The surface this nanobody covers on diacetyl reductase [(S)-acetoin forming], from Bacilli, is a helical face carrying both hydrophobic and acidic side chains, together with several neighbouring loops. All structures and outcomes here are computed, and none has been tested experimentally.

Target: MTSEDDWHNVIETVLAKWNKIDVLVNNAGMTYNKPLESLTLDDYMKIVNINQVSVFLGIKSVAKVMKEQQSGAIINISSIDGLVGGAIGYTDTKFAVRGMTKAAAHELSPYNIRVNSVHPGVINTPMIQQKDVKEAVDEFAKQIPMRRIAEVEEVSNMVCFLASDEASYSTGSEFVIDGGITAI

Starting nanobody: QVQLQESGGGLVQAGGSLRLSCAVSGSTFSILMLGWYRQAPGKQREFVASITSYGRTNYRDSVKGRFTISRDNAKNTVYLQMNSLKPEDTAVYYCNALVLVDAARQEYGSYWGQGTQVTVSS

Folding the sequences together gives this model.
């Protein structure tokens, strides 16, 4: 969500039903498949708004409530392209999310609020099952040290762990779920 | 859209060498993997070599040690150096790109070039 009013309405709805906010997951991302010479300022700013500004607004929207609670967990979904190079717009915004995670963790830790980023690789989704895409993905998977792409549950399990008290000493950190592709 | 254009094919005698090039345009920084495939008349298209954006390479067993895939990010070009060519290597060679199309939906696309003919005479 890229609207402060939409964030306000979501927070009020959650508080009205549950009277607290324990966890925020920021999971937004887009890219354009355009070379630099074709990427307009409007295209670039749309990427920035969706990938970066939305994360900022999410953190800002829950921070007051979580400070009052003296508890909270914020998980920012970045990408392996938040660690290594990719397309302009996508890469730089995913790096910015990683930096924002560290800054938010630094400021919010005194209030017992943890902030971490998750960096997935390629995930097995219904769209990957299409024949032409699946062939290329299967070939890519041979290049992954674990020799396979991730299942959706493997990413969601990490998010659930980071949201839980079992991750109580983890904040400001990057959690890579890529089968080892960026370790090499 | 990602567009791929192969070049460097031709006629060569057995034991010779060719270097294929694939120029990539449209988007080069969202590409996860570039690959070479080939198709001989009457046969299915088969994998030859691949290189990921992270630098890992893979090869079909029959070309290991003879073919080398490489990438020049500054030129947005992938290469296939083919040495010690055999008549069995005769085929149309295609470049392929695996691209992230929509990060939020985890949507990937597979894009192909038009192909370049390689003919190895005995």
């Amino acid at each position: 969500m890229t609207s402060e009013d939409d964030w306000h309405n979501v927070i009020e709805t959650v508080l009205a039903k549950w009277n607290k906010i324990d966890v925020l997951v920021n999971n937004a991302g887009m890219t354009y498949n355009k070379p630099l010479e074709s990427l307009t300022l409007d295209d670039y700013m749309k990427i920035v708004n969706i990938n970066q500004v939305s994360v900022f607004l999410g953190i800002k929207s829950v921070a007051k409530v979580m400070k009052e609670q003296q508890s909270g967990a914020i998980i920012n979904i970045s990408s392996i392209d938040g660690l290594v190079g990719g397309a302009i717009g996508y890469t730089d915004t995913k790096f910015a999310v990683r930096g924002m995670t560290k800054a938010a963790a630094h400021e919010l830790s005194p209030y017992n609020i943890r902030v971490n980023s998750v960096h997935p690789g390629v995930i097995n989704t219904p769209m990957i099952q299409q024949k032409d895409v699946k062939e290329a993905v299967d070939e890519f998977a041979k290049q992954i040290p674990m020799r396979r792409i991730a299942e959706v549950e493997e990413v969601s399990n990490m998010v659930c762990f980071l949201a839980s008290d079992e991750a109580s000493y983890s904040t400001g950190s990057e959690f890579v779920i890529d089968g080892g592709i960026t370790a090499i | 859209q990602v567009q791929l254009q192969e070049s460097g094919g031709g006629l060569v005698q057995a034991g010779g060498s060719l270097r294929l090039s694939c120029a990539v345009s449209g988007s080069t920084f969202s590409i996860l993997m570039l690959g070479w495939y080939r198709q001989a008349p009457g046969k299915q298209r088969e994998f030859v070599a691949s290189i990921t954006s992270y630098g890992r390479t893979n090869y079909r067993d029959s070309v290991k040690g003879r073919f080398t895939i490489s990438r020049d990010n500054a030129k947005n070009t992938v290469y296939l150096q083919m040495n010690s060519l055999k008549p069995e290597d005769t085929a149309v060679y295609y470049c392929n790109a695996l691209v992230l199309v929509d990060a939020a939906r985890q949507e990937y696309g597979s894009y192909w070039g038009q192909g370049t003919q390689v003919t190895v005479s005995s």

Numbering is sequential along each chain, with no antibody scheme applied. At the start, the binder's CDR1 reaches the target's N33 and A87, CDR2 sits around F140 and Q143, and CDR3 stretches from G29 to A136. Mutated residues are always the binder's, and the partners they touch are the target's. Each step is compared with the baseline, the best design so far.

We begin with L98I/L100D/A104E, all in CDR3. L98 lies against the target's A136, V137 and F140, L100 against Y90, and A104 against G29. The mutations leave a far weaker predicted binder, and we keep the starting design. No reliable pose emerges, so there are no new contacts to read, though two carboxylates at nonpolar contacts could be costly to desolvate.

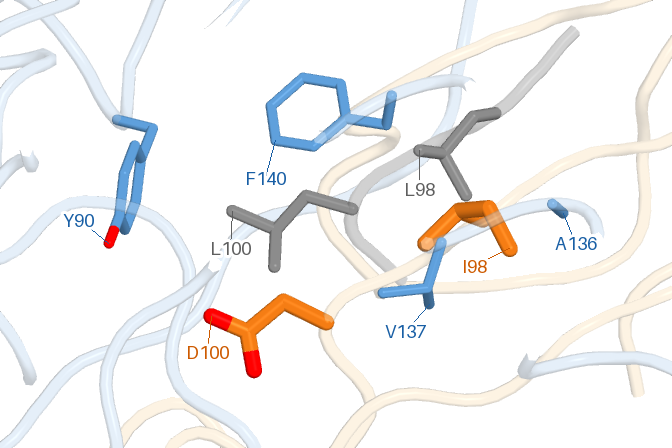
L98I and L100D near the target's Y90, A136, V137 and F140, with old side chains gray, new ones orange and target residues blue. These views use one predicted model apiece and draw its polar contacts as dashes; a bond that most other predictions lack is treated as absent in the text.

Next is S30L/T57N. S30 in CDR1 hydrogen-bonds to the target's N33, while T57 in CDR2 grazes Q143. Owing to this pair, the complex is predicted to strengthen, and it becomes the baseline. L30 trades the hydrogen bond for packing against Y90, which the binder's L100 gives up, and N57 makes a backbone hydrogen bond to Q143. The binder's Y54 also gains a bond to D81. Added nonpolar burial and a better-anchored CDR2 are both plausible explanations.

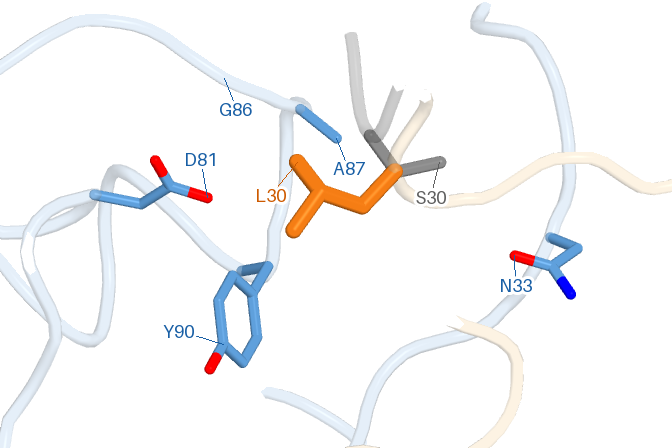
S30L among the target's N33, D81, G86, A87 and Y90.

S50K/Y54M changes CDR2, where S50 hydrogen-bonds to the target's Q143, and Y54 contacts I80, V84, F140 and I181 while bonding to D81. Under this variant, the modelled interaction is strongly disfavoured. K50 forms a salt bridge with E139, but M54 retains only V84 and I181, and the backbone bond from the binder's N57 disappears. An exposed ion pair probably cannot repay the loss of a well-seated ring.

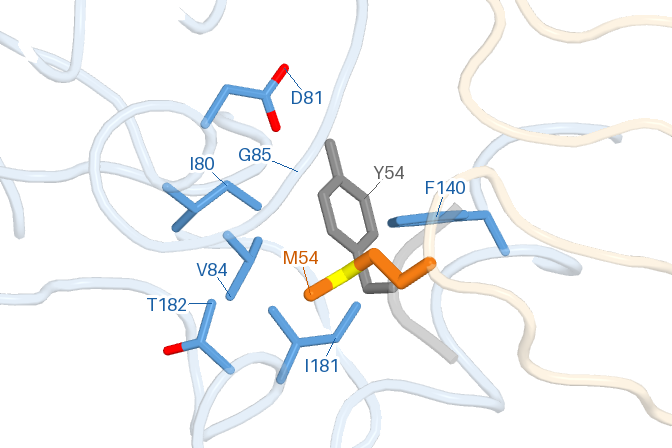
Y54M with the target's I80, D81, V84, F140 and I181.

In T52I/V101L, the CDR2 threonine rests against the target's F140 and Q143, and the CDR3 valine has no lasting partner. This step leaves a stronger predicted binder and is carried forward. I52 keeps both partners, with a methylene and methyl in place of the hydroxyl, which should suit a phenyl ring. L101 makes a backbone hydrogen bond to T31, and the binder's A103 and A104 gain backbone bonds too, so a better-seated CDR3 may contribute.

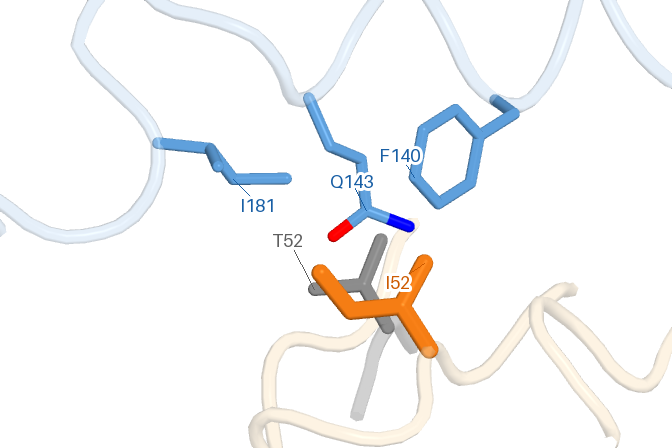
T52I beside the target's F140, Q143 and I181.

L32V/L98Y alters two leucines: L32 in CDR1 brushes the target's V122 and F140, and L98 covers A136, V137 and F140. With these mutations, the predicted complex weakens sharply, and the baseline stands. The binder cannot be placed with confidence. Tyrosine may be too bulky against the helix, or the shorter valine may leave a gap.

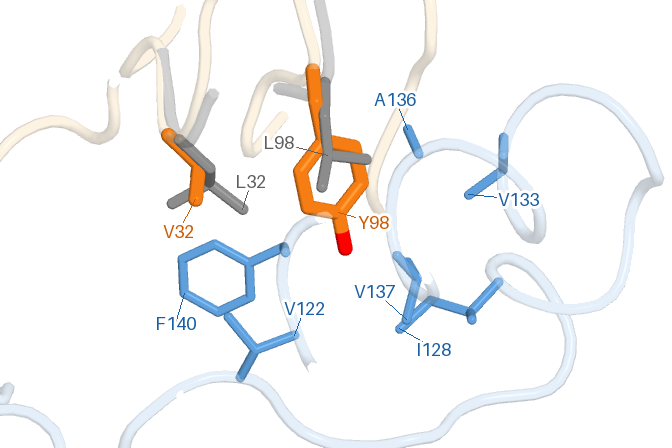
L98Y and L32V near the target's V122, A136, V137 and F140.

L32R/A104F/S110D revisits the lightly engaged L32. In CDR3, A104 has a backbone bond to the target's N27, and S110 touches D132 and V133, bonding to the D132 backbone. The interaction is predicted to be heavily disfavoured. R32 finds a salt bridge with D81 and F104 adds packing against N27, but D110 keeps only V133, and CDR1 and CDR3 lose other backbone bonds. Repulsion between D110 and the target's D132 may be part of the cost.

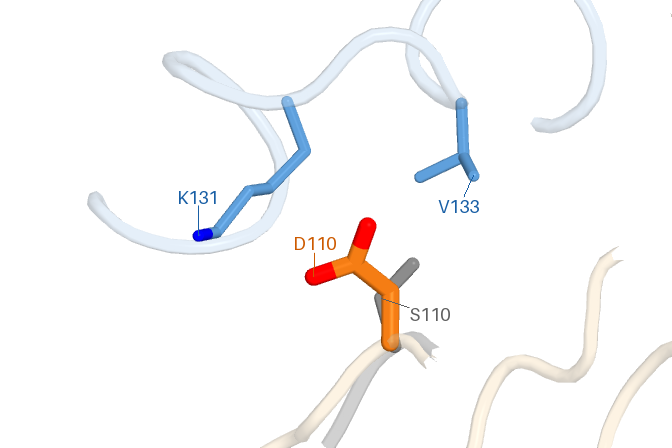
S110D by the target's K131 and V133, with the old binder laid onto the new pose.

F29R/L98Y replaces CDR1's F29, whose backbone pairs with that of the target's N33, and again the helix-facing L98. The result is a much weaker predicted binder, without a dependable pose. Both designs containing Y98 have fared this way, which casts suspicion on the large ring, although neither tests it alone.

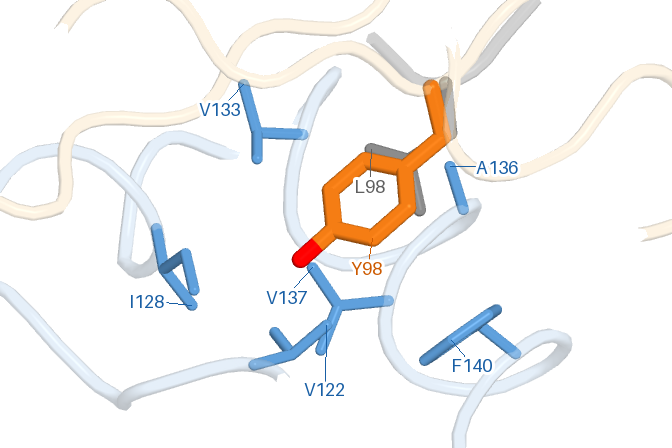
L98Y facing the target's V133, A136, V137 and F140.

G26Q/S50N concerns two glancing contacts, G26 in CDR1 with the target's N33, and S50 with E139 and Q143. Owing to the pair, the modelled complex weakens, and neither is kept. Q26 hydrogen-bonds to S38 and N50 to Q143, while the binder's N58 loses its bond to E139. Exposed hydrogen bonds often gain little over those to water, and N50 may disturb its neighbour.

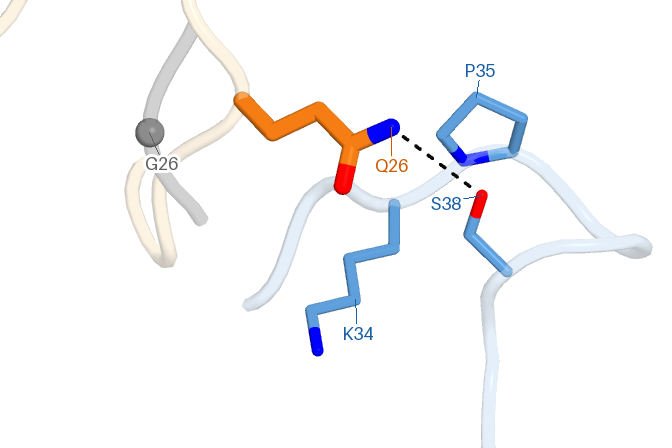
G26Q near the target's K34, P35 and S38.

Then comes N57S/L100P/G109A. N57 now only skims the target's Q143; in CDR3, L100 rests on T31 and G109 grazes V133. Under this variant, interaction is predicted to be favoured, giving a new baseline. S57 and P100 make backbone hydrogen bonds to Q143 and N33 respectively, and A109 stays marginal. CDR1 shifts, with the binder's T28 and F29 bonding to N33 and L30 leaving Y90. Proline and alanine both restrict backbone freedom, so they may help hold CDR3 in its bound shape.

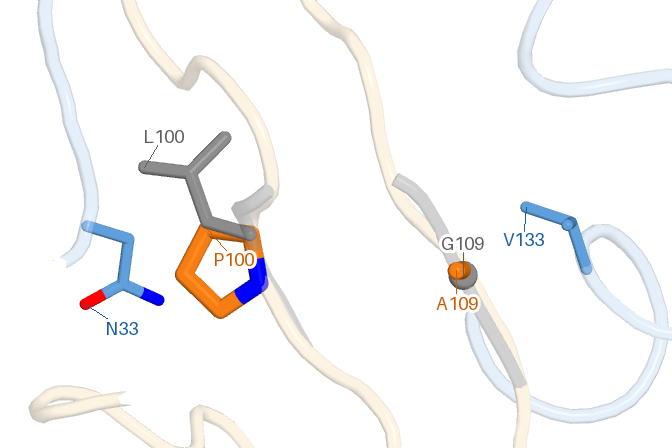
L100P and G109A with the target's N33 and V133, the old binder laid onto the new pose.

For L32F/S50N, the baseline has L32 against the target's F140 and S50 hydrogen-bonded to Q143. The mutations leave a far weaker predicted binder and are dropped. No convincing pose is found. Both side chains grow beside the same helix, so crowding is a reasonable guess.

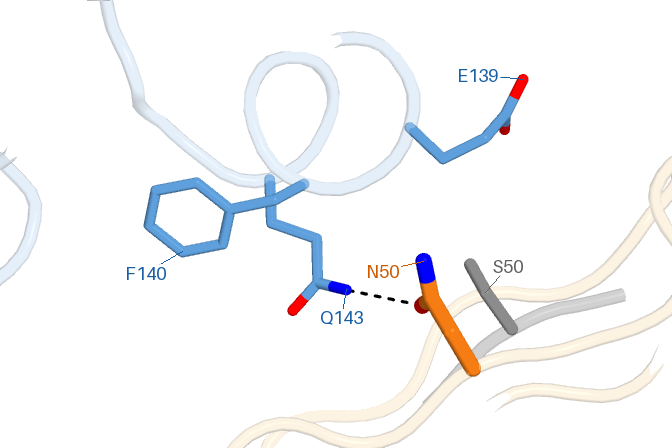
S50N near the target's E139, F140 and Q143.

L30S/M33S/D102N touches two loops. L30 contacts the target's G86 and A87 and has a backbone bond to N33; M33 spans A136, E139 and F140; D102 lies against M30 and T31, bonding to the T31 backbone. The complex is expected to weaken, so the baseline holds. S30 retains only the backbone bond, S33 hardly reaches F140, and N102 loosens from both partners. Lost packing at all three sites is the likely cause.

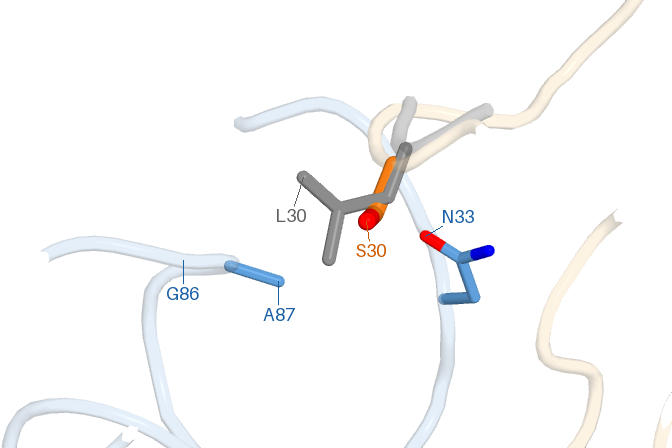
L30S beside the target's N33, G86 and A87.

In L32I/L101P/D102Y, L32 contacts the target's F140, L101 brushes T31 and N33, and D102 holds M30 and T31. Here the predicted interaction is strongly disfavoured. I32 still meets F140, but P101 makes no consistent contact, Y102 only skims the target, and the binder's F29 and L30 lose A87. A second consecutive proline and the loss of the aspartate's hydrogen bond may together unseat the loops.

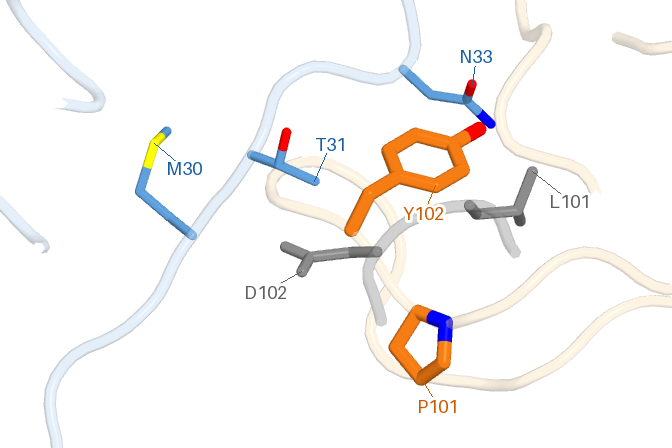
D102Y and L101P near the target's M30, T31 and N33.

L32F/L101Y puts rings in place of the leucine on the target's F140 and the one grazing T31 and N33. This leaves a much weaker predicted binder, which is set aside. F32 reaches V122 as well as F140, and Y101 just meets T31, but the binder's F29 and S57 lose their backbone bonds. The extra bulk may displace other anchors, though size alone would not explain the designs with V32 or I32.

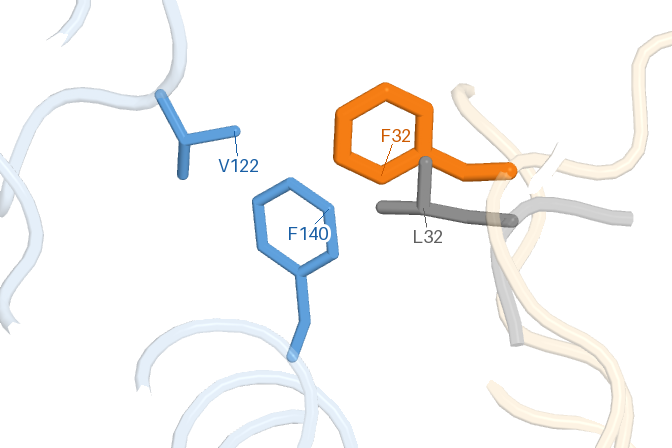
L32F with the target's V122 and F140.

S53R/Y108F changes a CDR2 serine with no regular partner and a CDR3 tyrosine lying on the target's V122 and I128. Owing to these mutations, the modelled complex strengthens, and both enter the baseline. R53 forms a salt bridge with D81 and hydrogen-bonds to the G85 backbone, while F108 keeps both aliphatic partners without a hydroxyl to desolvate. The binder's Y54 also regains F140. The arginine plausibly helps by adding an anchor without sacrificing one.

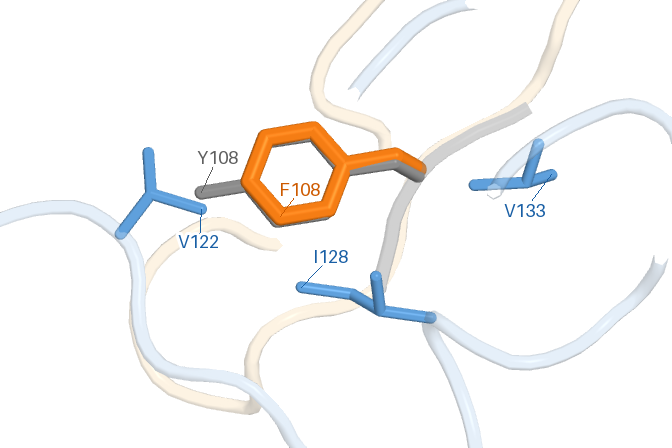
Y108F against the target's V122, I128 and V133.

Y54F/Q106W/E107W follows. Y54 contacts the target's F140 and I181. In CDR3, Q106 hydrogen-bonds to the backbone of G121 and I123 and lies along V122, I123 and T125, while E107 touches M127. Predicted interaction is heavily disfavoured under this variant. F54 keeps only I181 and W107 stays on M127; W106 lies along P120 to I123 but makes neither hydrogen bond. An indole probably cannot replace an amide that both donates to and accepts from exposed backbone.

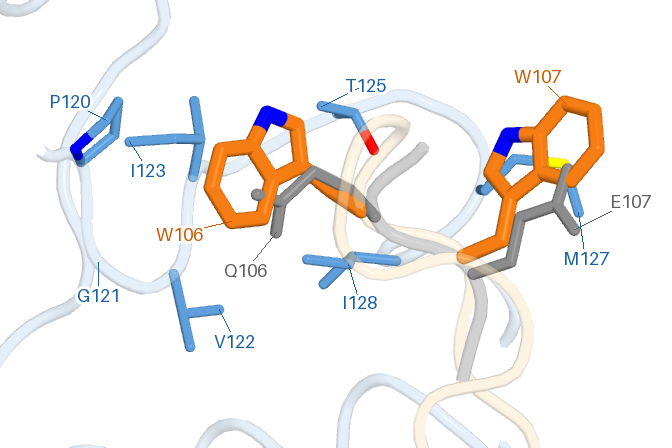
Q106W and E107W along the target's G121, V122, I123, T125 and M127.

With F29Y/R56S/L98I, the original F29 contacts the target's K34, P35 and A87 and has a backbone bond to N33. R56 bonds to the Q143 backbone and touches I184, and L98 meets A136 and V137. The mutations leave a weaker predicted binder and are not retained. Y29 preserves its contacts and S56 bonds to Q143, but I184 is lost and I98 gives up V137. That points, tentatively, to reduced reach at the binder's positions 56 and 98.

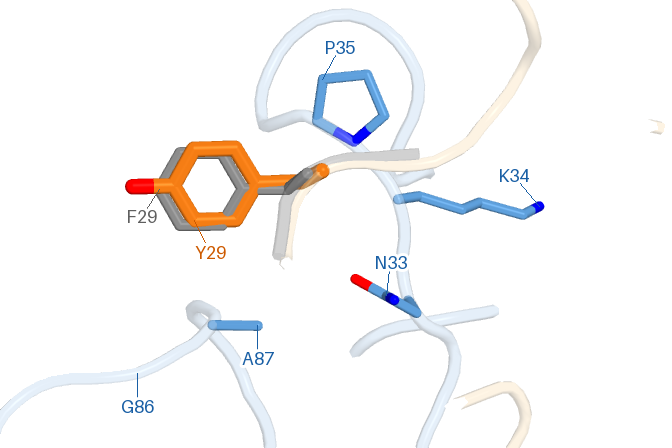
F29Y among the target's N33, K34, P35 and A87.

F29S/R53S shortens that same phenylalanine and the arginine holding the target's D81 and G85. The complex is predicted to weaken, and the baseline is unchanged. S29 keeps N33 and K34 but loses P35 and A87, and S53 finds no steady partner. The result fits a useful role for the ring and the salt bridge, without separating them.

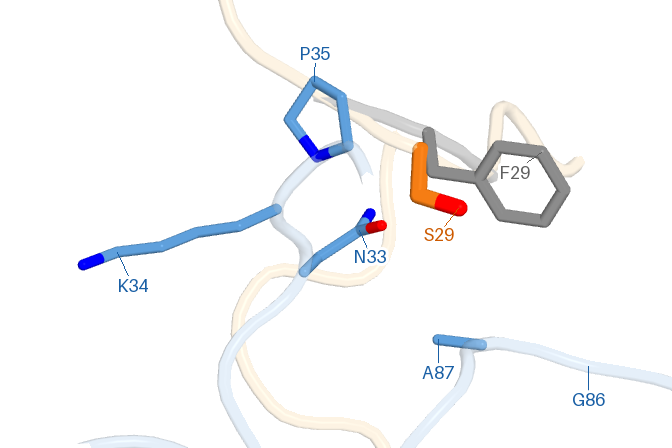
F29S near the target's N33, K34, P35 and A87.

L30S/S57T restores two starting residues where L30 and S57 make backbone hydrogen bonds to the target's N33 and Q143 respectively. Under this variant, the computed interaction is disfavoured, and it is not adopted. Both positions still bond to the same partners, but the binder's T28 loses its bond to the N33 backbone and R56 leaves I184. The direct contacts explain little, so the effect may act through neighbouring residues.

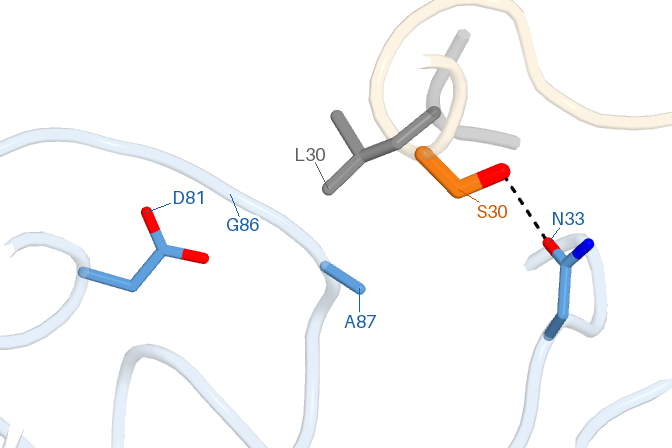
L30S with the target's N33, D81, G86 and A87.

The best design overall is therefore the baseline reached with S53R/Y108F, carrying S30L/T52I/S53R/T57S/L100P/V101L/Y108F/G109A. It is predicted to bind far better than the starting nanobody, with a confidently modelled interface.

Final nanobody: QVQLQESGGGLVQAGGSLRLSCAVSGSTFLILMLGWYRQAPGKQREFVASIIRYGRSNYRDSVKGRFTISRDNAKNTVYLQMNSLKPEDTAVYYCNALVPLDAARQEFASYWGQGTQVTVSS

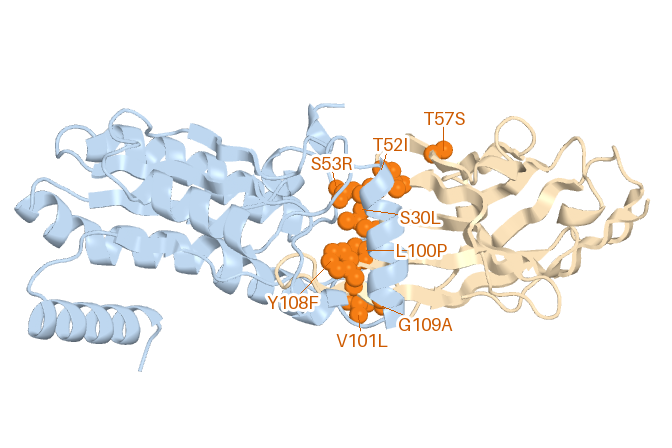
The whole final complex, with the target pale blue, the binder pale orange and side chains that differ from the start as orange spheres.

The predictions favour a binder that covers the target's A136, V137 and F140 with medium-sized hydrophobic side chains, here L32, M33, I52 and L98, with Y54 alongside. Every design replacing L32 or L98 fares worse, though always with other mutations present. Aromatic rings suit the target's P35 and A87, met by F29, and its V122 and I128, met by F108.

Around these patches, the predictions favour well-placed polar groups: the binder's R53 at the target's D81, a small S50 and long R56 at Q143, D102 at the T31 backbone, and Q106 at the backbone of G121 and I123. CDR1 and P100 supply backbone bonds to the target's N33, while framework R45 and W112 hold E135 and D132. They argue against extra bulk at the binder's positions 32, 50 and 98, trimming engaged side chains to serine, placing acids at nonpolar contacts or beside the target's D132, and gaining a new contact at the expense of established hydrogen bonds.